# Side-chain swaps in a minibinder for an OmpA family protein

The starting design is a 65-residue minibinder with two helices, both lying against an OmpA family protein from Puniceicoccus vermicola. All structures and binding effects described here are computed predictions, not laboratory measurements.

Target sequence: MPRDSAFNILEGEQIRNVFPTIYFDFDQSFVRPVDRSTLEQVADALRAAPDDYLLIEGYCDWKGTTEYNLALGDRRATSVKDYIISLGIDPSRVEILSKGDLEAAPDAGPEGRALDRKAELVIVR

Starting binder sequence: MDRRLRRVLERLELLVKLFEKAAERAKDRNPDDPEEDEKDREEFVKVFRRQLKRVIEQLREIFGR

The binder's first helix runs from the target's Leu10 and Glu11, across Leu97 and Leu102, to the loop around Gly64. Its second helix lies along the target helix bearing Glu67, Leu70 and Asp74, then returns toward Leu10. Every swap is made in the binder, on the best design so far.

## 1. Positions 40 and 41

With alanine in place of Asp40 and histidine in place of Arg41, the variant is predicted to bind better. In the second helix, Ala40 still rests against the target's Tyr68. His41 packs against and hydrogen-bonds to the target's Glu67, which arginine only grazed. Removing a negative charge near that glutamate may also help, but neither swap is tested alone. Both are carried forward.

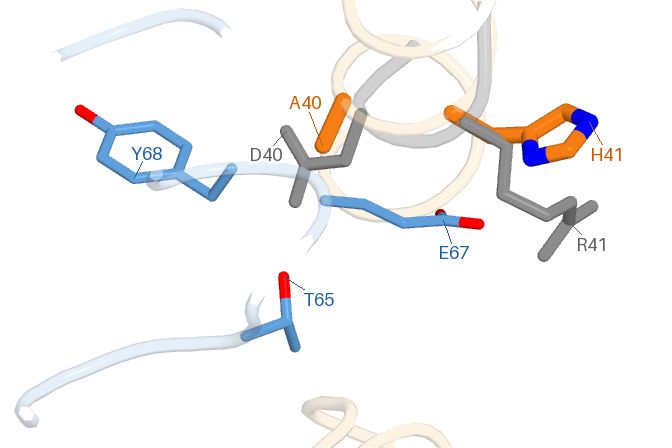
Alanine in place of Asp40 and histidine in place of Arg41 near the target's Glu67 and Tyr68, with old side chains gray, new ones orange and target residues blue. Throughout, dashed lines are the polar contacts of just the one model drawn; the text counts only contacts that most of the models share.

## 2. Position 40

Leucine in place of Ala40 is far inferior by the score. It still touches the target's Tyr68, but His41 stops packing against the target's Glu67, and Arg25 loses a hydrogen bond to the target's Trp62 backbone. The bulkier side chain probably disturbs a close fit, and alanine stays.

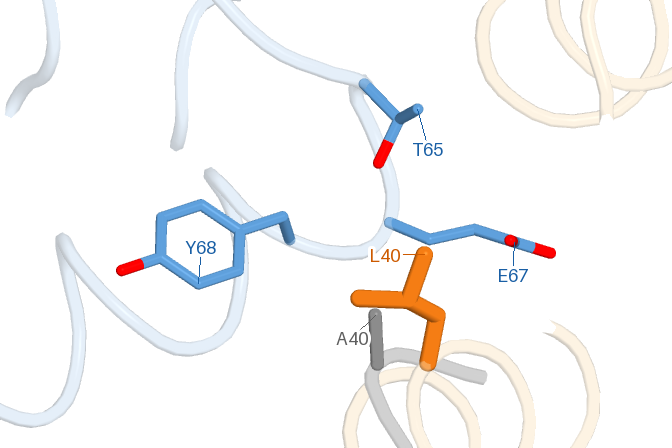
Leucine in place of Ala40, with the target's Thr65, Glu67 and Tyr68.

## 3. Position 29

A variant with tyrosine in place of Arg29 is predicted to bind worse. From the loop between the binder's helices, arginine forms a salt bridge with the target's Glu67. The uncharged ring cannot replace that pairing and finds no lasting contact.

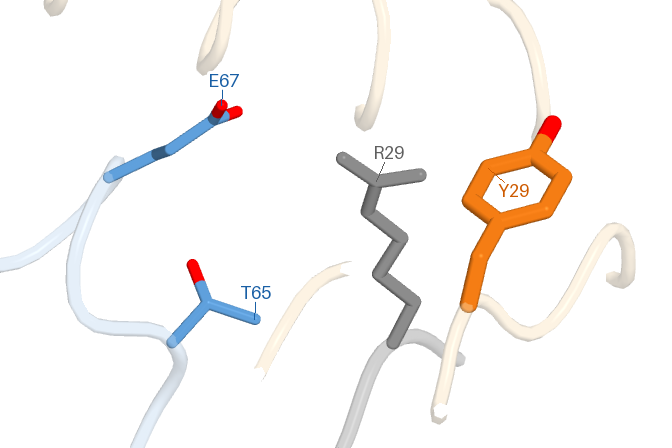
Tyrosine in place of Arg29, with the target's Thr65 and Glu67.

## 4. Position 3

Leucine in place of Arg3 leaves the score about level. Arginine packs against the target's Glu11 and hydrogen-bonds to its backbone, whereas leucine only brushes Leu10 and Glu11. These contacts at the binder's tip appear dispensable, though the swap is not adopted.

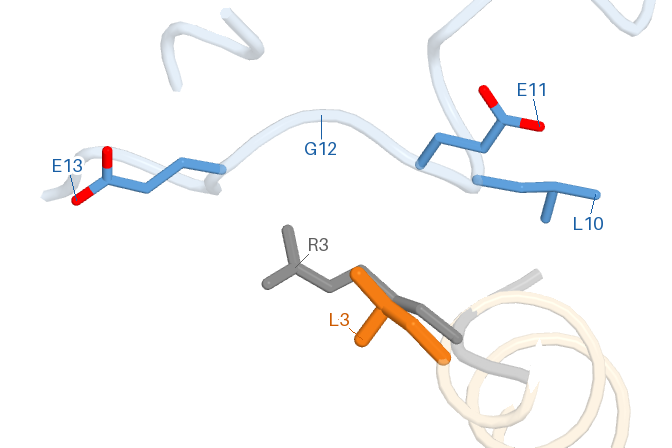
Leucine in place of Arg3, beside target residues Leu10 to Glu13.

## 5. Positions 25 and 47

Lysine in place of Arg25, together with isoleucine in place of Val47, is inferior by the score. Lysine keeps the salt bridge to the target's Asp101 and the hydrogen bonds to its Trp62 and Gly64 backbone. Isoleucine still meets the target's Leu70 and Asp74 and adds Ala71. These contacts do not explain the decline, and both swaps are dropped.

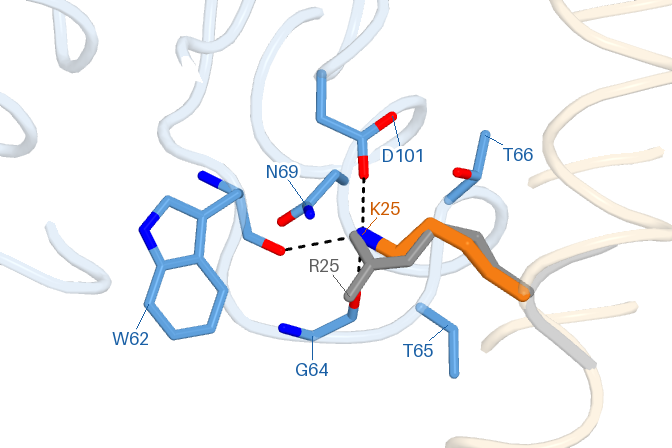
Lysine in place of Arg25, with the target's Trp62, Gly64 and Asp101.

## 6. Positions 7 and 50

Combining leucine in place of Arg7 with asparagine in place of Arg50 gives worse predicted binding. Leucine still touches the target's Leu10, but cannot make arginine's hydrogen bonds to the Leu10 and Gly12 backbone. The short, neutral asparagine gives up the salt bridge to the target's Asp74. Either loss could be responsible.

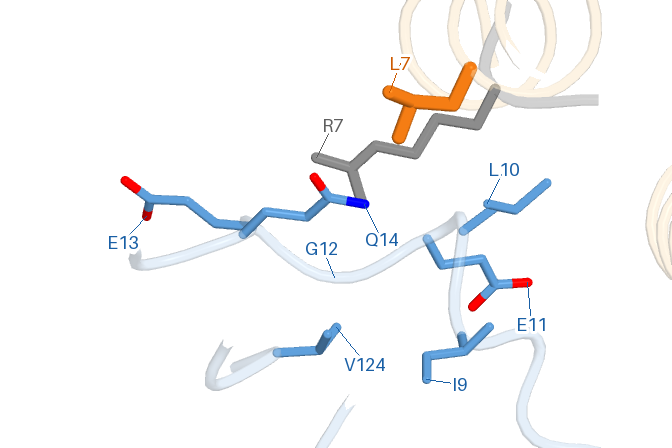
Leucine in place of Arg7, with the target's Leu10, Gly12 and Gln14.

## 7. Position 29

With phenylalanine in place of Arg29, the design is inferior by the score. The salt bridge to the target's Glu67 disappears, and the binder's Arg25 also loses its links to the target's Trp62 and Asp101. Both aromatic replacements fare worse, suggesting that this loop position benefits from a positive charge.

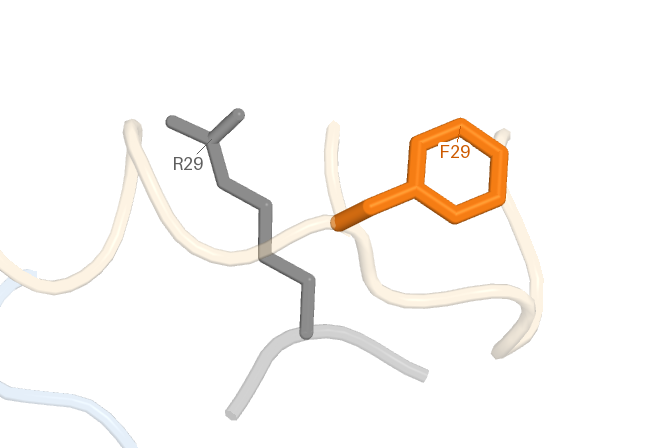
Phenylalanine in place of Arg29, with the old binder overlaid on the new pose and no target residue near enough to draw.

## 8. Position 44

Valine in place of Phe44 is predicted to bind far worse. The phenylalanine ring reaches from the second helix to the target's Glu67 and Leu70. Valine is probably too short to fill that space, though the variant's placement is too uncertain for its contacts to be read.

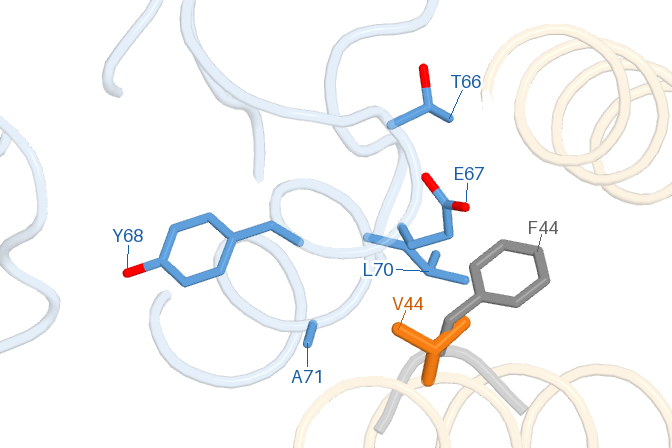
Valine in place of Phe44, with the target's Glu67, Tyr68 and Leu70.

## 9. Position 11

Lysine in place of Arg11 makes little difference to predicted binding. It preserves the salt bridge to Glu95 on a target strand, while losing arginine's contact with Leu97. Either positive side chain seems adequate, and arginine is retained.

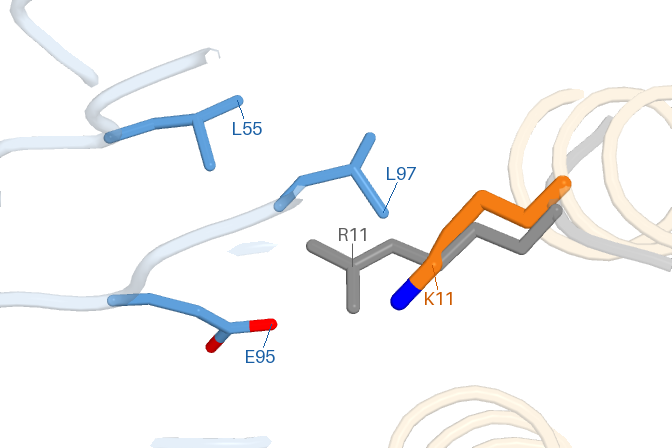
Lysine in place of Arg11, with the target's Leu55, Glu95 and Leu97.

## 10. Positions 11 and 21

The variant carrying leucine in place of Arg11 and asparagine in place of Lys21 is far inferior by the score. Leucine touches the target's Leu97 but cannot pair with Glu95. Asparagine stays against the target's Thr66 and Leu102, yet loses both the salt bridge and the backbone hydrogen bond to Asp101. Removing two charge pairs from the first helix plausibly explains the drop, although their shares cannot be separated.

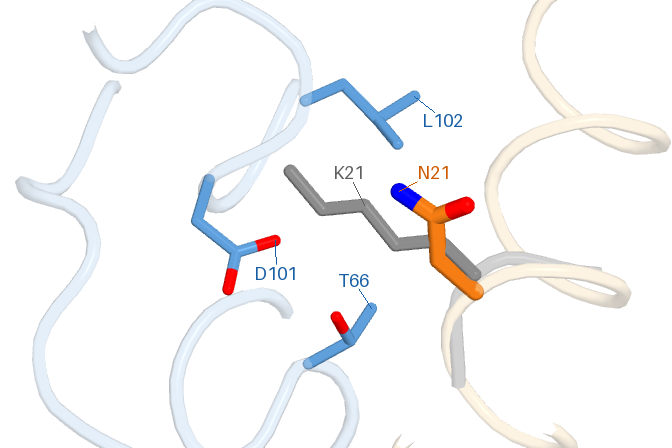
Asparagine in place of Lys21, with the target's Thr66, Asp101 and Leu102.

## 11. Position 37

Asparagine in place of Asp37 is superior by the score, and this variant becomes the best design so far. Neither side chain makes steady contact with the target, and the binder's Glu43 loses a salt bridge to the target's Arg75, so contacts do not explain the gain. One possibility is that less negative charge suits the largely acidic site.

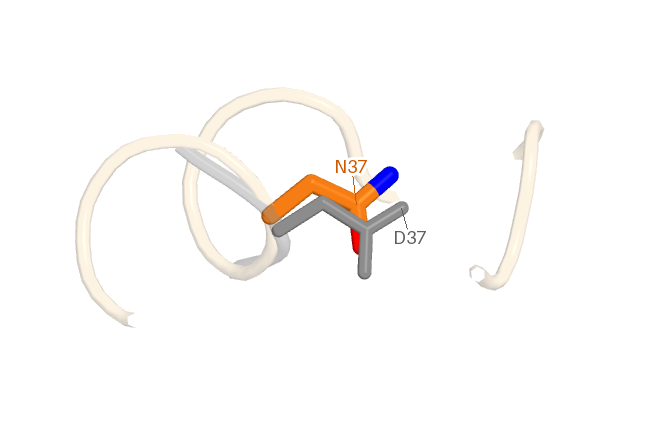
Asparagine in place of Asp37, with no target residue close enough to show.

## 12. Positions 18 and 54

Predicted binding is about the same with isoleucine in place of Leu18 and lysine in place of Arg54. Isoleucine keeps the hydrophobic contact with the target's Leu70 but not Leu102, and lysine maintains the salt bridge to the target's Glu95. The pair is tolerated but not kept.

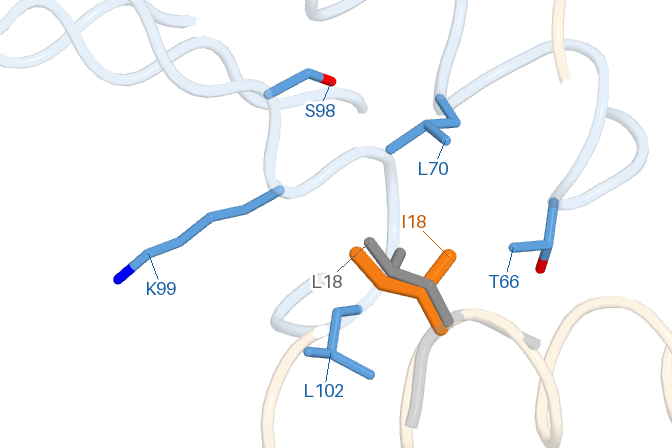
Isoleucine in place of Leu18, with the target's Leu70 and Leu102.

## 13. Positions 47 and 61

With alanine in place of Val47 and glutamine in place of Glu61, the binder is predicted to bind worse. Alanine touches the target's Leu70 and Asp74 as valine does, but has less surface to bury. Glutamine replaces a like-charge approach to the target's Asp4 with a hydrogen bond, and also engages Phe7. Thinner packing at position 47 may outweigh these gains, but that swap is not isolated.

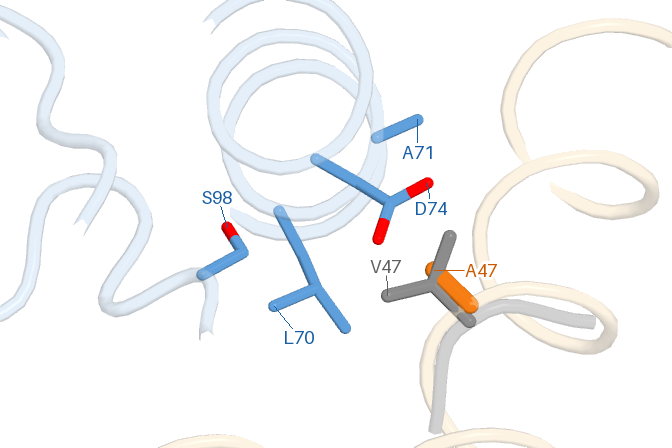
Alanine in place of Val47, with the target's Leu70, Ala71 and Asp74.

## 14. Position 54

On its own, lysine in place of Arg54 is roughly equal by the score. Here the salt bridge to the target's Glu95 dwindles to a glancing contact, which suggests that this pairing contributes little. Arginine remains.

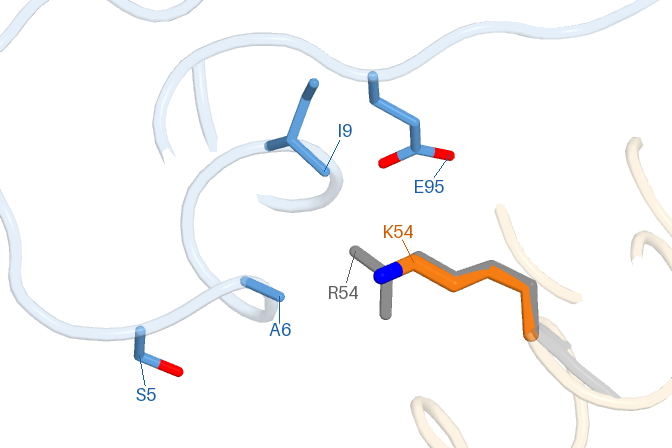
Lysine in place of Arg54, with the target's Ala6, Ile9 and Glu95.

## 15. Position 55

Threonine in place of Val55 leaves predicted binding essentially unchanged. Neither of these similarly shaped residues holds a contact with the target. The binder's Gln58 gains a hydrogen bond to the target's Glu95 without evident benefit, and valine stays.

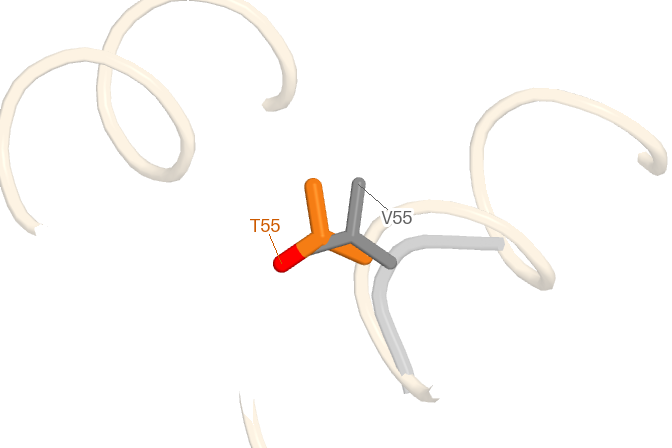
Threonine in place of Val55, with no target residue within drawing range.

## 16. Position 43

Valine in place of Glu43 proves inferior by the score. It packs against the target's Ala71, which glutamate hardly reaches, while the binder's distant Ile62 loses contact with the target's Leu10. The cause is unclear, though valine's low helix propensity could play a part.

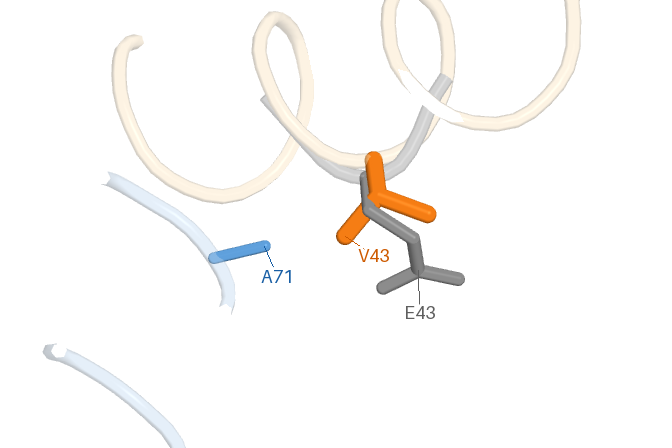
Valine in place of Glu43, beside the target's Ala71.

## 17. Positions 54 and 61

Lysine in place of Arg54, paired with arginine in place of Glu61, is predicted to bind about as well as the best design so far. Lysine holds the salt bridge to the target's Glu95. Arg61 removes the like-charge approach to the target's Asp4, pairs with Glu11 and hydrogen-bonds to the Ala6 backbone. The binder's Arg3, Arg4 and Arg7 each lose a contact nearby, perhaps offsetting this. Neither swap is kept.

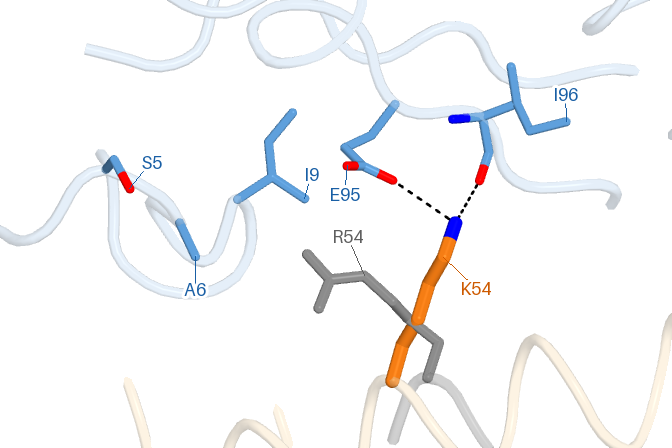
Lysine in place of Arg54, with the target's Ala6, Glu95 and Ile96.

## The final design and what the target favors

The best design overall is variant 11, which carries Asn37, Ala40 and His41. It is predicted to bind better than the starting design, with a confidently modelled interface.

Final binder sequence: MDRRLRRVLERLELLVKLFEKAAERAKDRNPDDPEENEKAHEEFVKVFRRQLKRVIEQLREIFGR

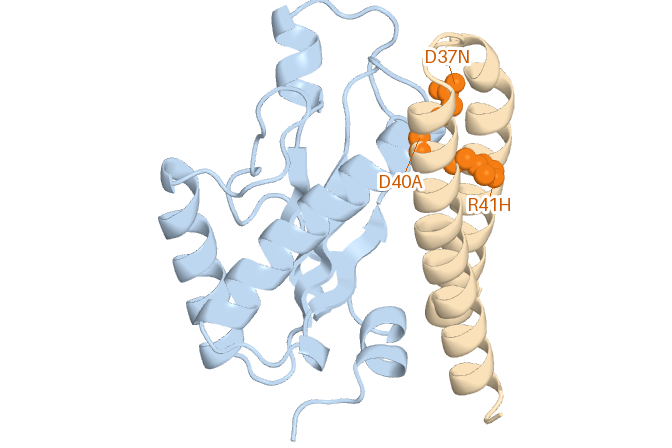
The whole final complex, with the target pale blue, the binder pale orange and the side chains that differ from the start as orange spheres.

The predictions favor close packing against the target helix from Glu67 to Asp74. On the binder, this means a large side chain such as Phe44 over the target's Leu70, with Leu18 and Val47 alongside, and a small Ala40 against the target's Tyr68. His41, which hydrogen-bonds to the target's Glu67, is favored as a pair with Ala40. Away from the contacts, asparagine is preferred to aspartate at position 37.

They also favor positive side chains facing the target's acidic residues: Arg11 or lysine at Glu95, Lys21 and Arg25 at Asp101, and Arg50 at Asp74, with Arg7 bonding to the target's backbone near Leu10. Evidence for these comes mostly from paired swaps. Arg29 is preferred to aromatic residues, although its bridge to the target's Glu67 is not among the final model's contacts.

Binder positions 3, 54 and 55 tolerate the swaps tried. The changes the predictions most disfavor are leucine at position 40, valine at position 44, and removing the charges at positions 11 and 21 together.